Mutating a minibinder against a Nocardioides immunity protein

The surface this binder covers is made of several short helical stretches and the loops between them. It is rich in aspartate and glutamate, with aromatic and leucine side chains among the charges. It belongs to the target, an immunity protein from a contact-dependent growth inhibition system in Nocardioides.

Target sequence: MPTLSEFVAGFLHQDWPDDFATVDDVAREYLALEPHKASTLARDVRTLLDGDHSEDDLRRILEGLGSQYWPPGDGITHREYLQGLLRIAETGGPASRE

The starting binder, with 87 residues: MLEVKLLKAKRKGDRLIFYTRVKGLLVRFSINLKTGSIEKPHATNRKYQELLRSVASKYKEKKKQFKNEEEMEKVALEIMEEFAKLL

The binder meets the target mainly through a beta sheet and a neighbouring loop. Nothing here was measured at the bench: every structure and outcome is a computer prediction. Each variant is built on, and compared with, the best design so far, which we call the parent sequence.

What does Lys12Ser/Lys40Met do to binding? Binder Lys12, on the first strand, rests on target Asp18 and hydrogen bonds to its backbone, while loop residue Lys40 forms salt bridges with target Asp15 and Asp18. Predicted binding becomes weaker. The variant has no reliable pose, and removing two positive charges beside an acidic loop is a plausible cause.

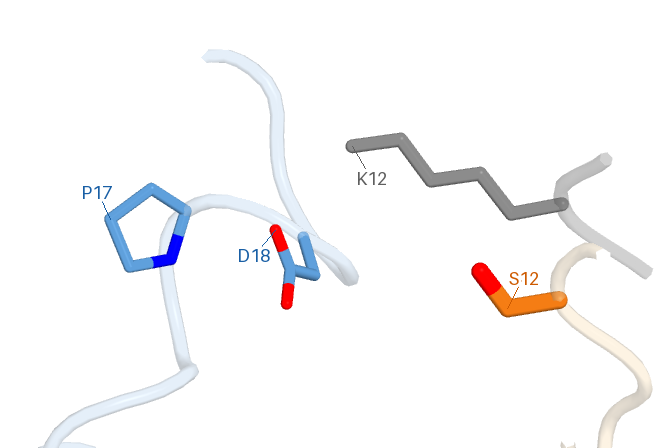
Lys12Ser near target Pro17 and Asp18, with the old side chain in gray, the new one in orange and target residues in blue. Here and below, any dashes link polar atoms that lie close in one sampled model; the text counts only contacts that most of the models share.

What is the effect of Lys5Ser/Ala43Val? Binder Lys5, on the first strand, has no lasting target contact, and loop residue Ala43 just grazes target Ala9. Positive, and the predicted gain is large. Neither new residue holds on to the target, and binder Lys10 and Lys12 each give up an interaction, so the contacts don't explain the gain. This variant becomes the parent sequence.

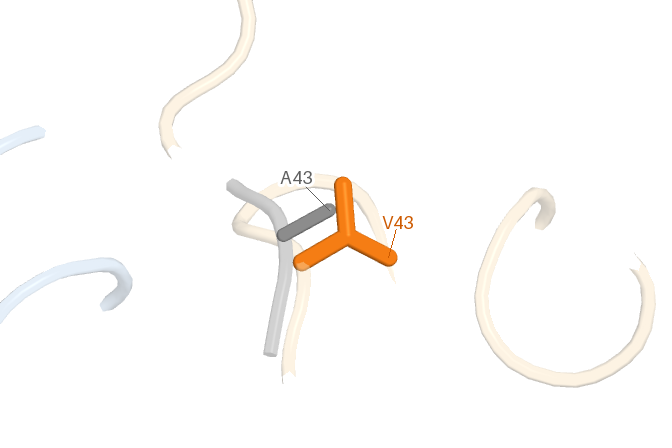
Ala43Val, with no target residue near enough to draw.

True or false: Phe29Val/Phe66Lys costs the binder some binding? Neither phenylalanine, on the third strand and in a loop respectively, touches the target consistently. True, and the predicted loss is large. The replacements stay clear of the target too, though binder Lys10 and Lys12 gain polar contacts. The two rings may support the binder's own fold.

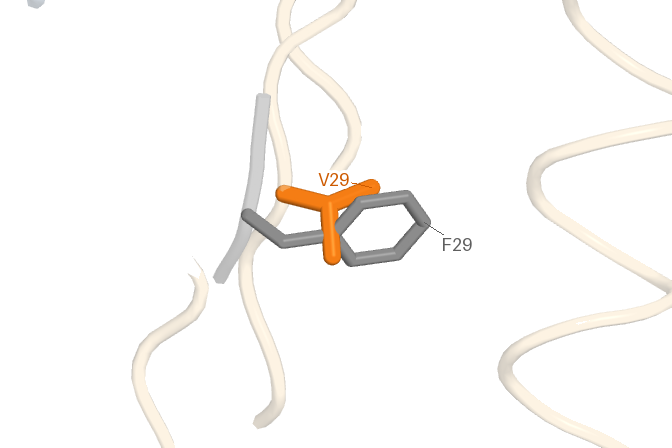
Phe29Val, with no target residue within drawing range.

Is the binder worse after Leu7Gln/Arg21Ala? On its first strand Leu7 brushes target Leu33 and Glu34, and on its second Arg21 pairs with target Glu6 and Glu34, close to the like charge of target Lys37. Yes, it is predicted to bind much worse. Gln7 lies against target Leu33, but Ala21 cannot form salt bridges, and binder Lys10 replaces Lys8 as the partner of target Glu29. The missing charge at 21 probably contributes.

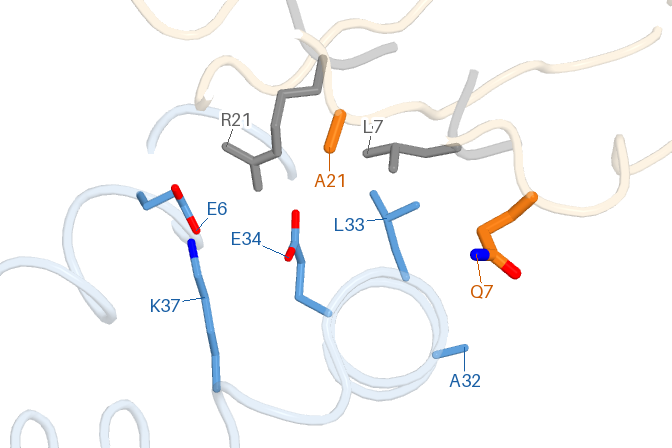
Leu7Gln/Arg21Ala with target Glu6, Ala32, Leu33, Glu34 and Lys37.

Could Lys8His/Ile17Tyr be a better binder than the parent sequence? Binder Lys8, on the first strand, pairs with target Glu29 and leans on Leu33, while Ile17, on the second, sits against target Asp19. No, it is a far poorer one in the prediction. No convincing pose emerges. Histidine is shorter than lysine and mostly neutral, and tyrosine may crowd the acidic loop.

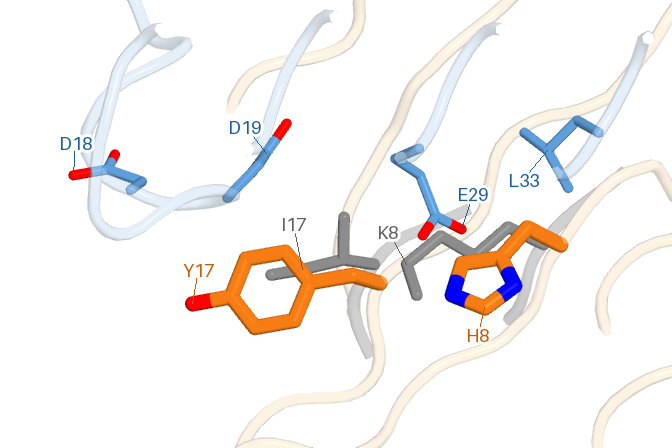
Lys8His/Ile17Tyr with target Asp18, Asp19, Glu29 and Leu33.

If we introduce Ile17Met/Leu26Phe, does binding go down? Binder Ile17 touches target Asp19, and Leu26, on the third strand, nestles against target Glu6, Gly10 and Phe11. Yes, predicted binding drops sharply. Met17 still meets target Asp19, and Phe26 trades Gly10 for Tyr30 and Glu34. The contacts offer no clear cause, though methionine lacks the beta branching that suits a strand.

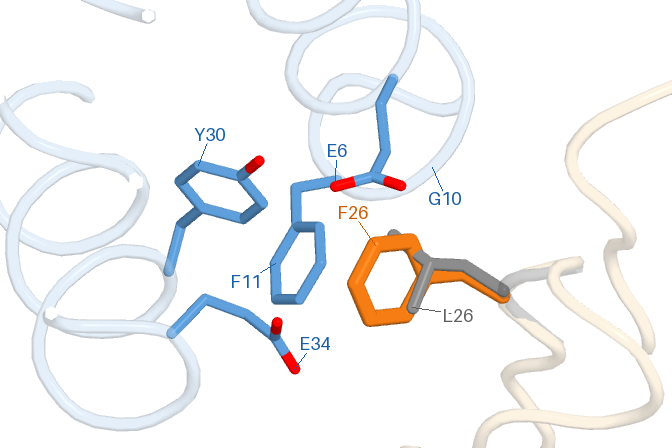
Leu26Phe among target Glu6, Gly10, Phe11, Tyr30 and Glu34.

What follows from Arg28Ser/Lys40Gly? Binder Arg28, on the third strand, lies on target His13 and pairs with Asp19, while Lys40 pairs with target Asp15 and Asp18. Modelled binding becomes much weaker. The binder finds no dependable position, perhaps because it loses salt bridges to three aspartates at once, and glycine may also loosen its loop.

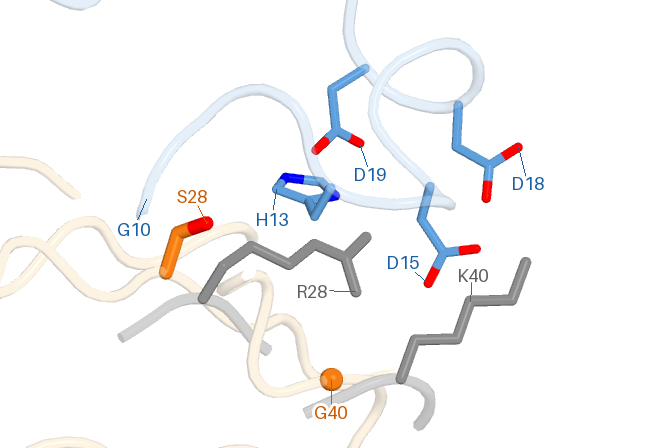
Arg28Ser/Lys40Gly with target Gly10, His13, Asp15, Asp18 and Asp19.

Is Lys8Tyr/Arg21Tyr positive, negative or neutral? The binder's Lys8 forms a salt bridge with target Glu29, and its Arg21 with target Glu6 and Glu34. Negative, according to the prediction. Tyr8 settles against target Phe20 and Leu33, while Tyr21 only skims its neighbours. Binder Lys10 picks up target Glu29, but the rings apparently cannot make up for the charges they replace.

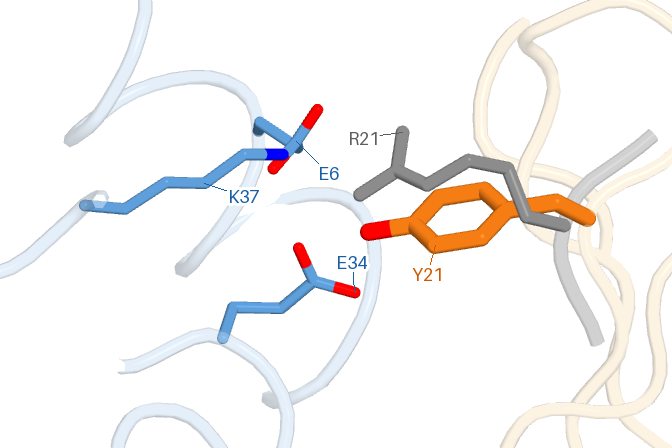
Arg21Tyr beside target Glu6, Glu34 and Lys37.

True or false: Leu7Trp/Ile17Arg sacrifices binding? Binder Leu7 is in light contact with target Leu33 and Glu34, and Ile17 rests on target Asp19. True, with a large predicted loss. Trp7 lies on target Leu33 and Arg17 pairs with target Asp15 and Asp19, but the pose moves, and binder Lys8 and Arg28 lose their salt bridges. The new ion pairs seem to come at the expense of established ones.

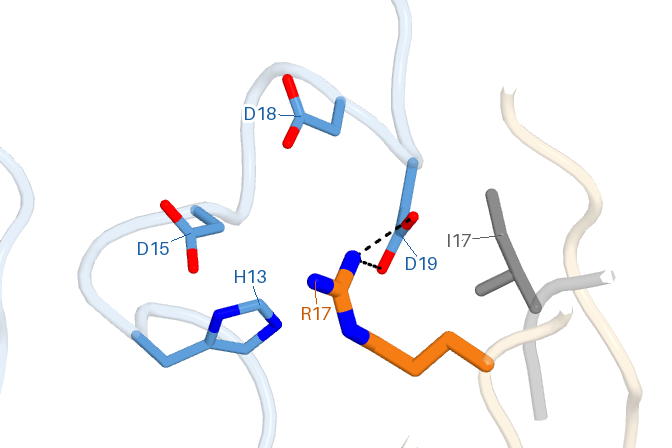
Ile17Arg with target His13, Asp15, Asp18 and Asp19.

Does Arg21Lys/Leu26Phe leave a worse binder? Binder Arg21 spans target Glu6 and Glu34, and Leu26 covers target Glu6, Gly10 and Phe11. Yes, it is expected to bind worse. Lys21 keeps only the bridge to target Glu34, and Phe26 again leaves Gly10 for Tyr30 and Glu34. Both variants with Phe26 lose ground, which hints that the ring fits poorly, although neither tests it alone.

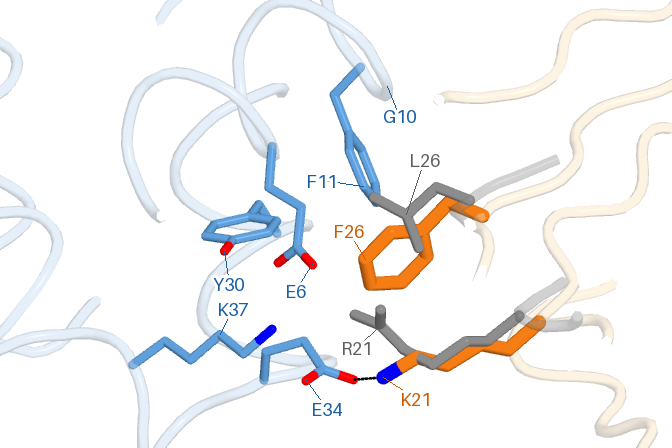
Arg21Lys/Leu26Phe with target Glu6, Gly10, Phe11, Tyr30, Glu34 and Lys37.

Would Ile17Lys/Leu26Val outdo the parent sequence? Binder Ile17 lies against target Asp19, and Leu26 against the target patch around Phe11. No, it is predicted to be much poorer. There is no trustworthy pose to inspect. Valine may be too short for the patch, and a positive charge at 17 again brings no evident benefit.

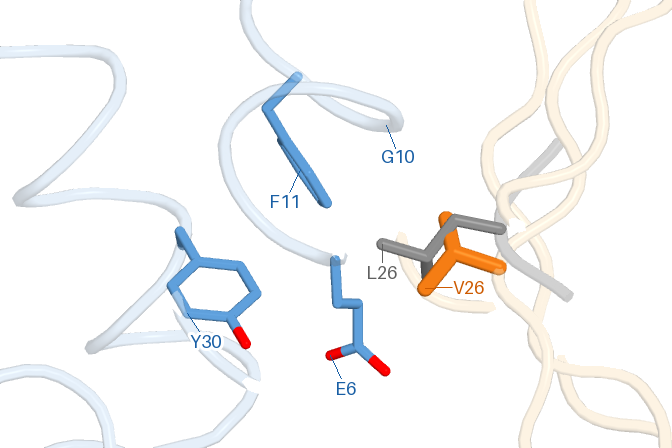
Leu26Val with target Glu6, Gly10, Phe11 and Tyr30.

So does binding fall with Tyr19Glu/Leu26Met? Binder Tyr19, on the second strand, contacts target Phe11, Asp19 and Phe20 and hydrogen bonds to His13 and Asp19, while Leu26 also touches target Phe11. Yes, it falls steeply in the prediction. The complex has no well-defined pose. Glutamate removes an aromatic ring and brings a negative charge toward target Asp19, a likely source of repulsion.

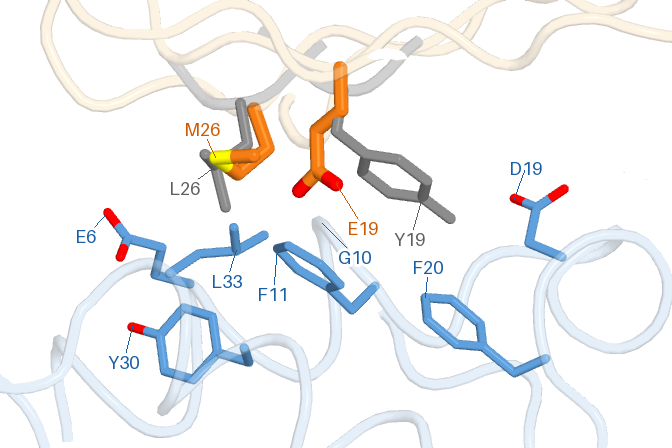
Tyr19Glu/Leu26Met laid onto the parent sequence's pose, with target Glu6, Gly10, Phe11, Asp19, Phe20, Tyr30 and Leu33.

What is the consequence of Arg21Lys/Arg28Ser? Binder Arg21 pairs with target Glu6 and Glu34, and Arg28 touches target His13 and pairs with Asp19. Predicted binding becomes stronger. Lys21 keeps target Glu34, and Ser28 hardly reaches target Gly10. Binder Arg15 now pairs with target Asp19 and bonds to the Asp18 backbone, and Lys12 also meets Asp19, while Tyr19 loses its hydrogen bond there. Removing Arg28 may free that aspartate for other partners. Both mutations appeared earlier in losing pairs, so context seems to matter. They join the parent sequence.

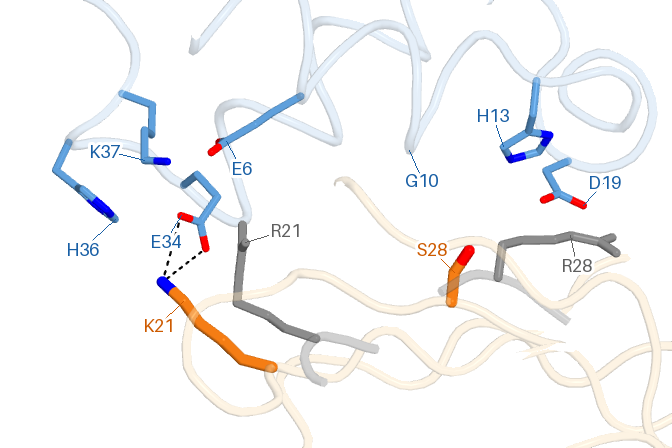
Arg21Lys/Arg28Ser with target Glu6, Gly10, His13, Asp19, Glu34, His36 and Lys37.

What is the verdict on Glu39Ser/Thr44Ser? Binder Glu39, on the fourth strand, has no regular target contact, and loop residue Thr44 presses on target Glu6, Gly10 and Phe11. Positive, by prediction. Ser39 stays off the target and Ser44 touches only Glu6. Binder Leu26 gains target Glu6 and Lys40 gains a bridge to Asp15, while Arg46 leaves target Ala9 and Leu65. Less negative charge facing an acidic target could help, as could a smaller loop residue. Both mutations carry forward.

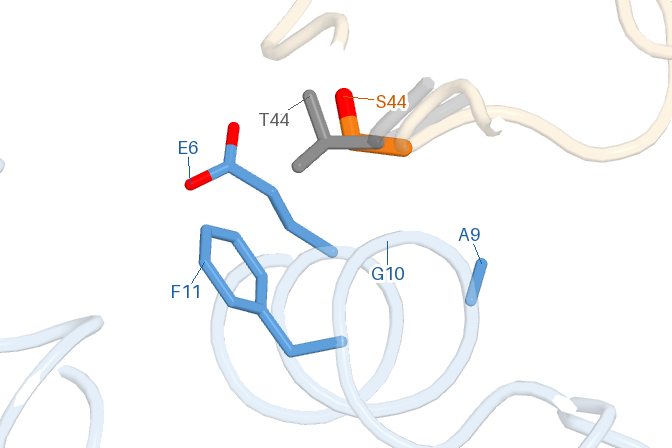
Thr44Ser with target Glu6, Ala9, Gly10 and Phe11.

True or false: Lys21Pro/Arg46Phe gives up binding? Binder Lys21 pairs with target Glu34, and Arg46, in the first helix, bonds to the backbone of target Gly64 and lies on Gly66. True, and the computed loss is large. No credible pose remains. Proline probably disrupts the strand as well as removing its charge, and a phenylalanine side chain cannot donate a hydrogen bond.

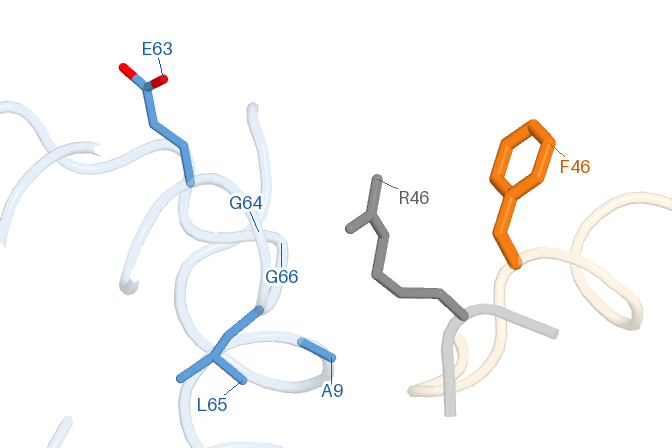
Arg46Phe with target Ala9, Glu63, Gly64, Leu65 and Gly66.

Are we left with a worse binder after Arg15Asn/Val43Thr? Binder Arg15, on the second strand, holds target Asp19 and the Asp18 backbone, and Val43 grazes target Ala9 and Gly10. Yes, far worse in the model. Thr43 sits much as valine did, but Asn15 loses touch with the target, and binder Lys40 drops both salt bridges. The hold on the acidic loop appears to unravel.

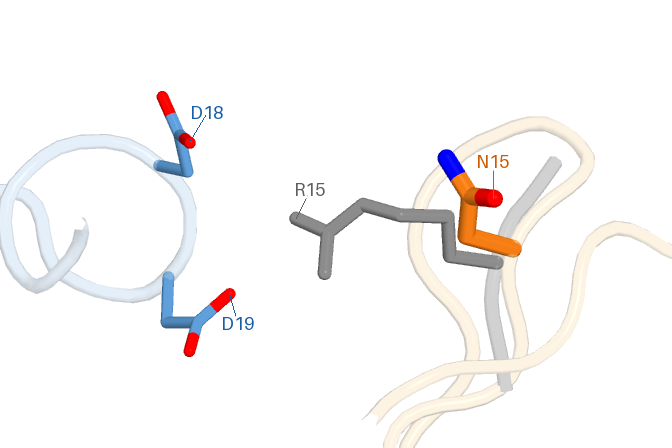
Arg15Asn beside target Asp18 and Asp19.

Is the Lys8Arg/Tyr19Ile version the better binder? Binder Lys8 pairs with target Glu29 and touches Leu33, and Tyr19 now lies on target Phe11 and Leu33. No, it is predicted to be much poorer. Arg8 preserves the salt bridge, whereas Ile19 touches target Glu29 and Leu33 but misses Phe11. That makes the lost ring the likelier cause.

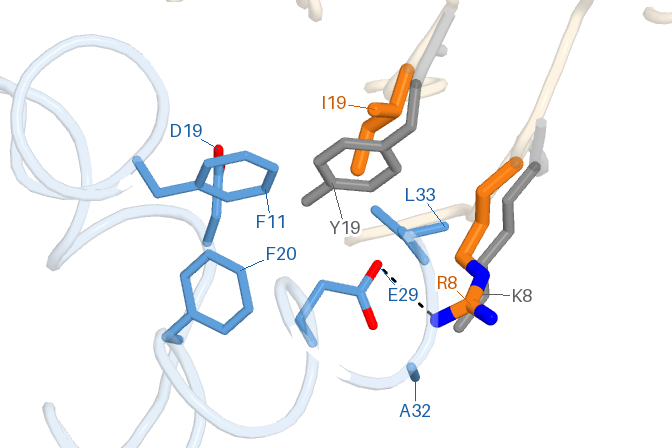
Lys8Arg/Tyr19Ile with target Phe11, Asp19, Phe20, Glu29, Ala32 and Leu33.

If we make Lys10His/Leu26Ala, does binding decline? Binder Lys10, on the first strand, only brushes target Asp19, Phe20 and Glu29, while Leu26 fits among target Glu6, Phe11, Tyr30 and Glu34. Yes, predicted binding drops a long way. His10 makes no lasting contact, and Ala26 loses target Tyr30 and Glu34. Binder Lys21 gains a bridge to target Glu6, but Arg15, Lys40 and Arg46 each lose a polar contact. An underfilled patch may unsettle the wider interface.

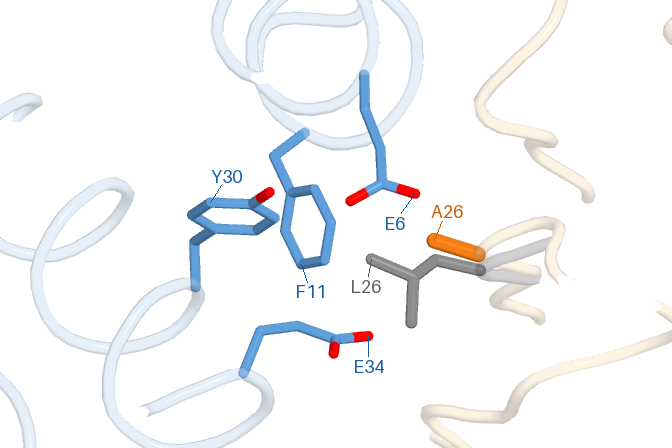
Leu26Ala with target Glu6, Phe11, Tyr30 and Glu34.

The best design overall carries Lys5Ser/Arg21Lys/Arg28Ser/Glu39Ser/Ala43Val/Thr44Ser. It is predicted to bind far better than the starting binder, with a confidently modelled interface.

Its sequence: MLEVSLLKAKRKGDRLIFYTKVKGLLVSFSINLKTGSISKPHVSNRKYQELLRSVASKYKEKKKQFKNEEEMEKVALEIMEEFAKLL

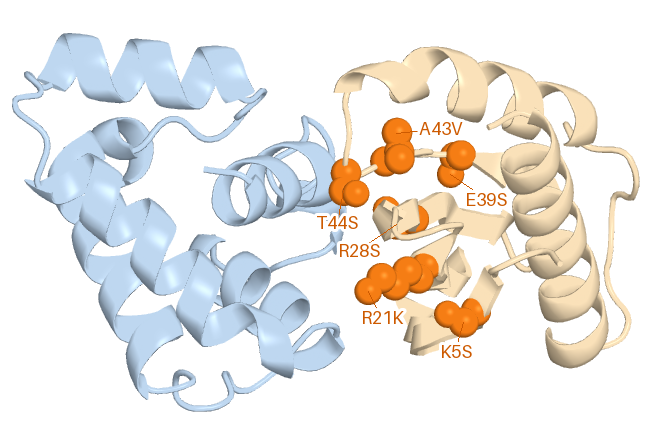
The final complex, with the target in pale blue, the binder in pale orange and side chains that differ from the start as orange spheres.

So what does this target want? Mutations came in pairs, so individual roles are inferred, but the predictions favor a hydrophobic centre ringed by well-placed positive charges. In the centre, they favor an aromatic tyrosine at binder position 19 against target Phe11 and Leu33, and a medium-sized leucine at 26 against target Phe11 and Tyr30. Binder Leu7 on target Leu33 and Ile17 on target Asp19 extend the packing.

Around it, they favor binder Arg15 and Lys40 on the target's Asp15, Asp18 and Asp19, supported by Lys12 and by His42, which bonds to target His13 and Asp15. Binder Lys8 pairs with target Glu29, Lys21 with target Glu34, and Arg46 bonds to the backbone of target Gly64. Small serines are favored at binder positions 28, 39 and 44, along with the Ser5 and Val43 pair, whose benefit the contacts leave unexplained.

The predictions argue against stripping charge from binder positions 15, 21 and 40, putting an acid at 19, resizing Leu26, placing proline in a strand, or replacing Phe29 and Phe66 together just because they miss the target. Nor do they favor extra positive charge at 17: even on this acidic surface, a new salt bridge is no guarantee of better predicted binding.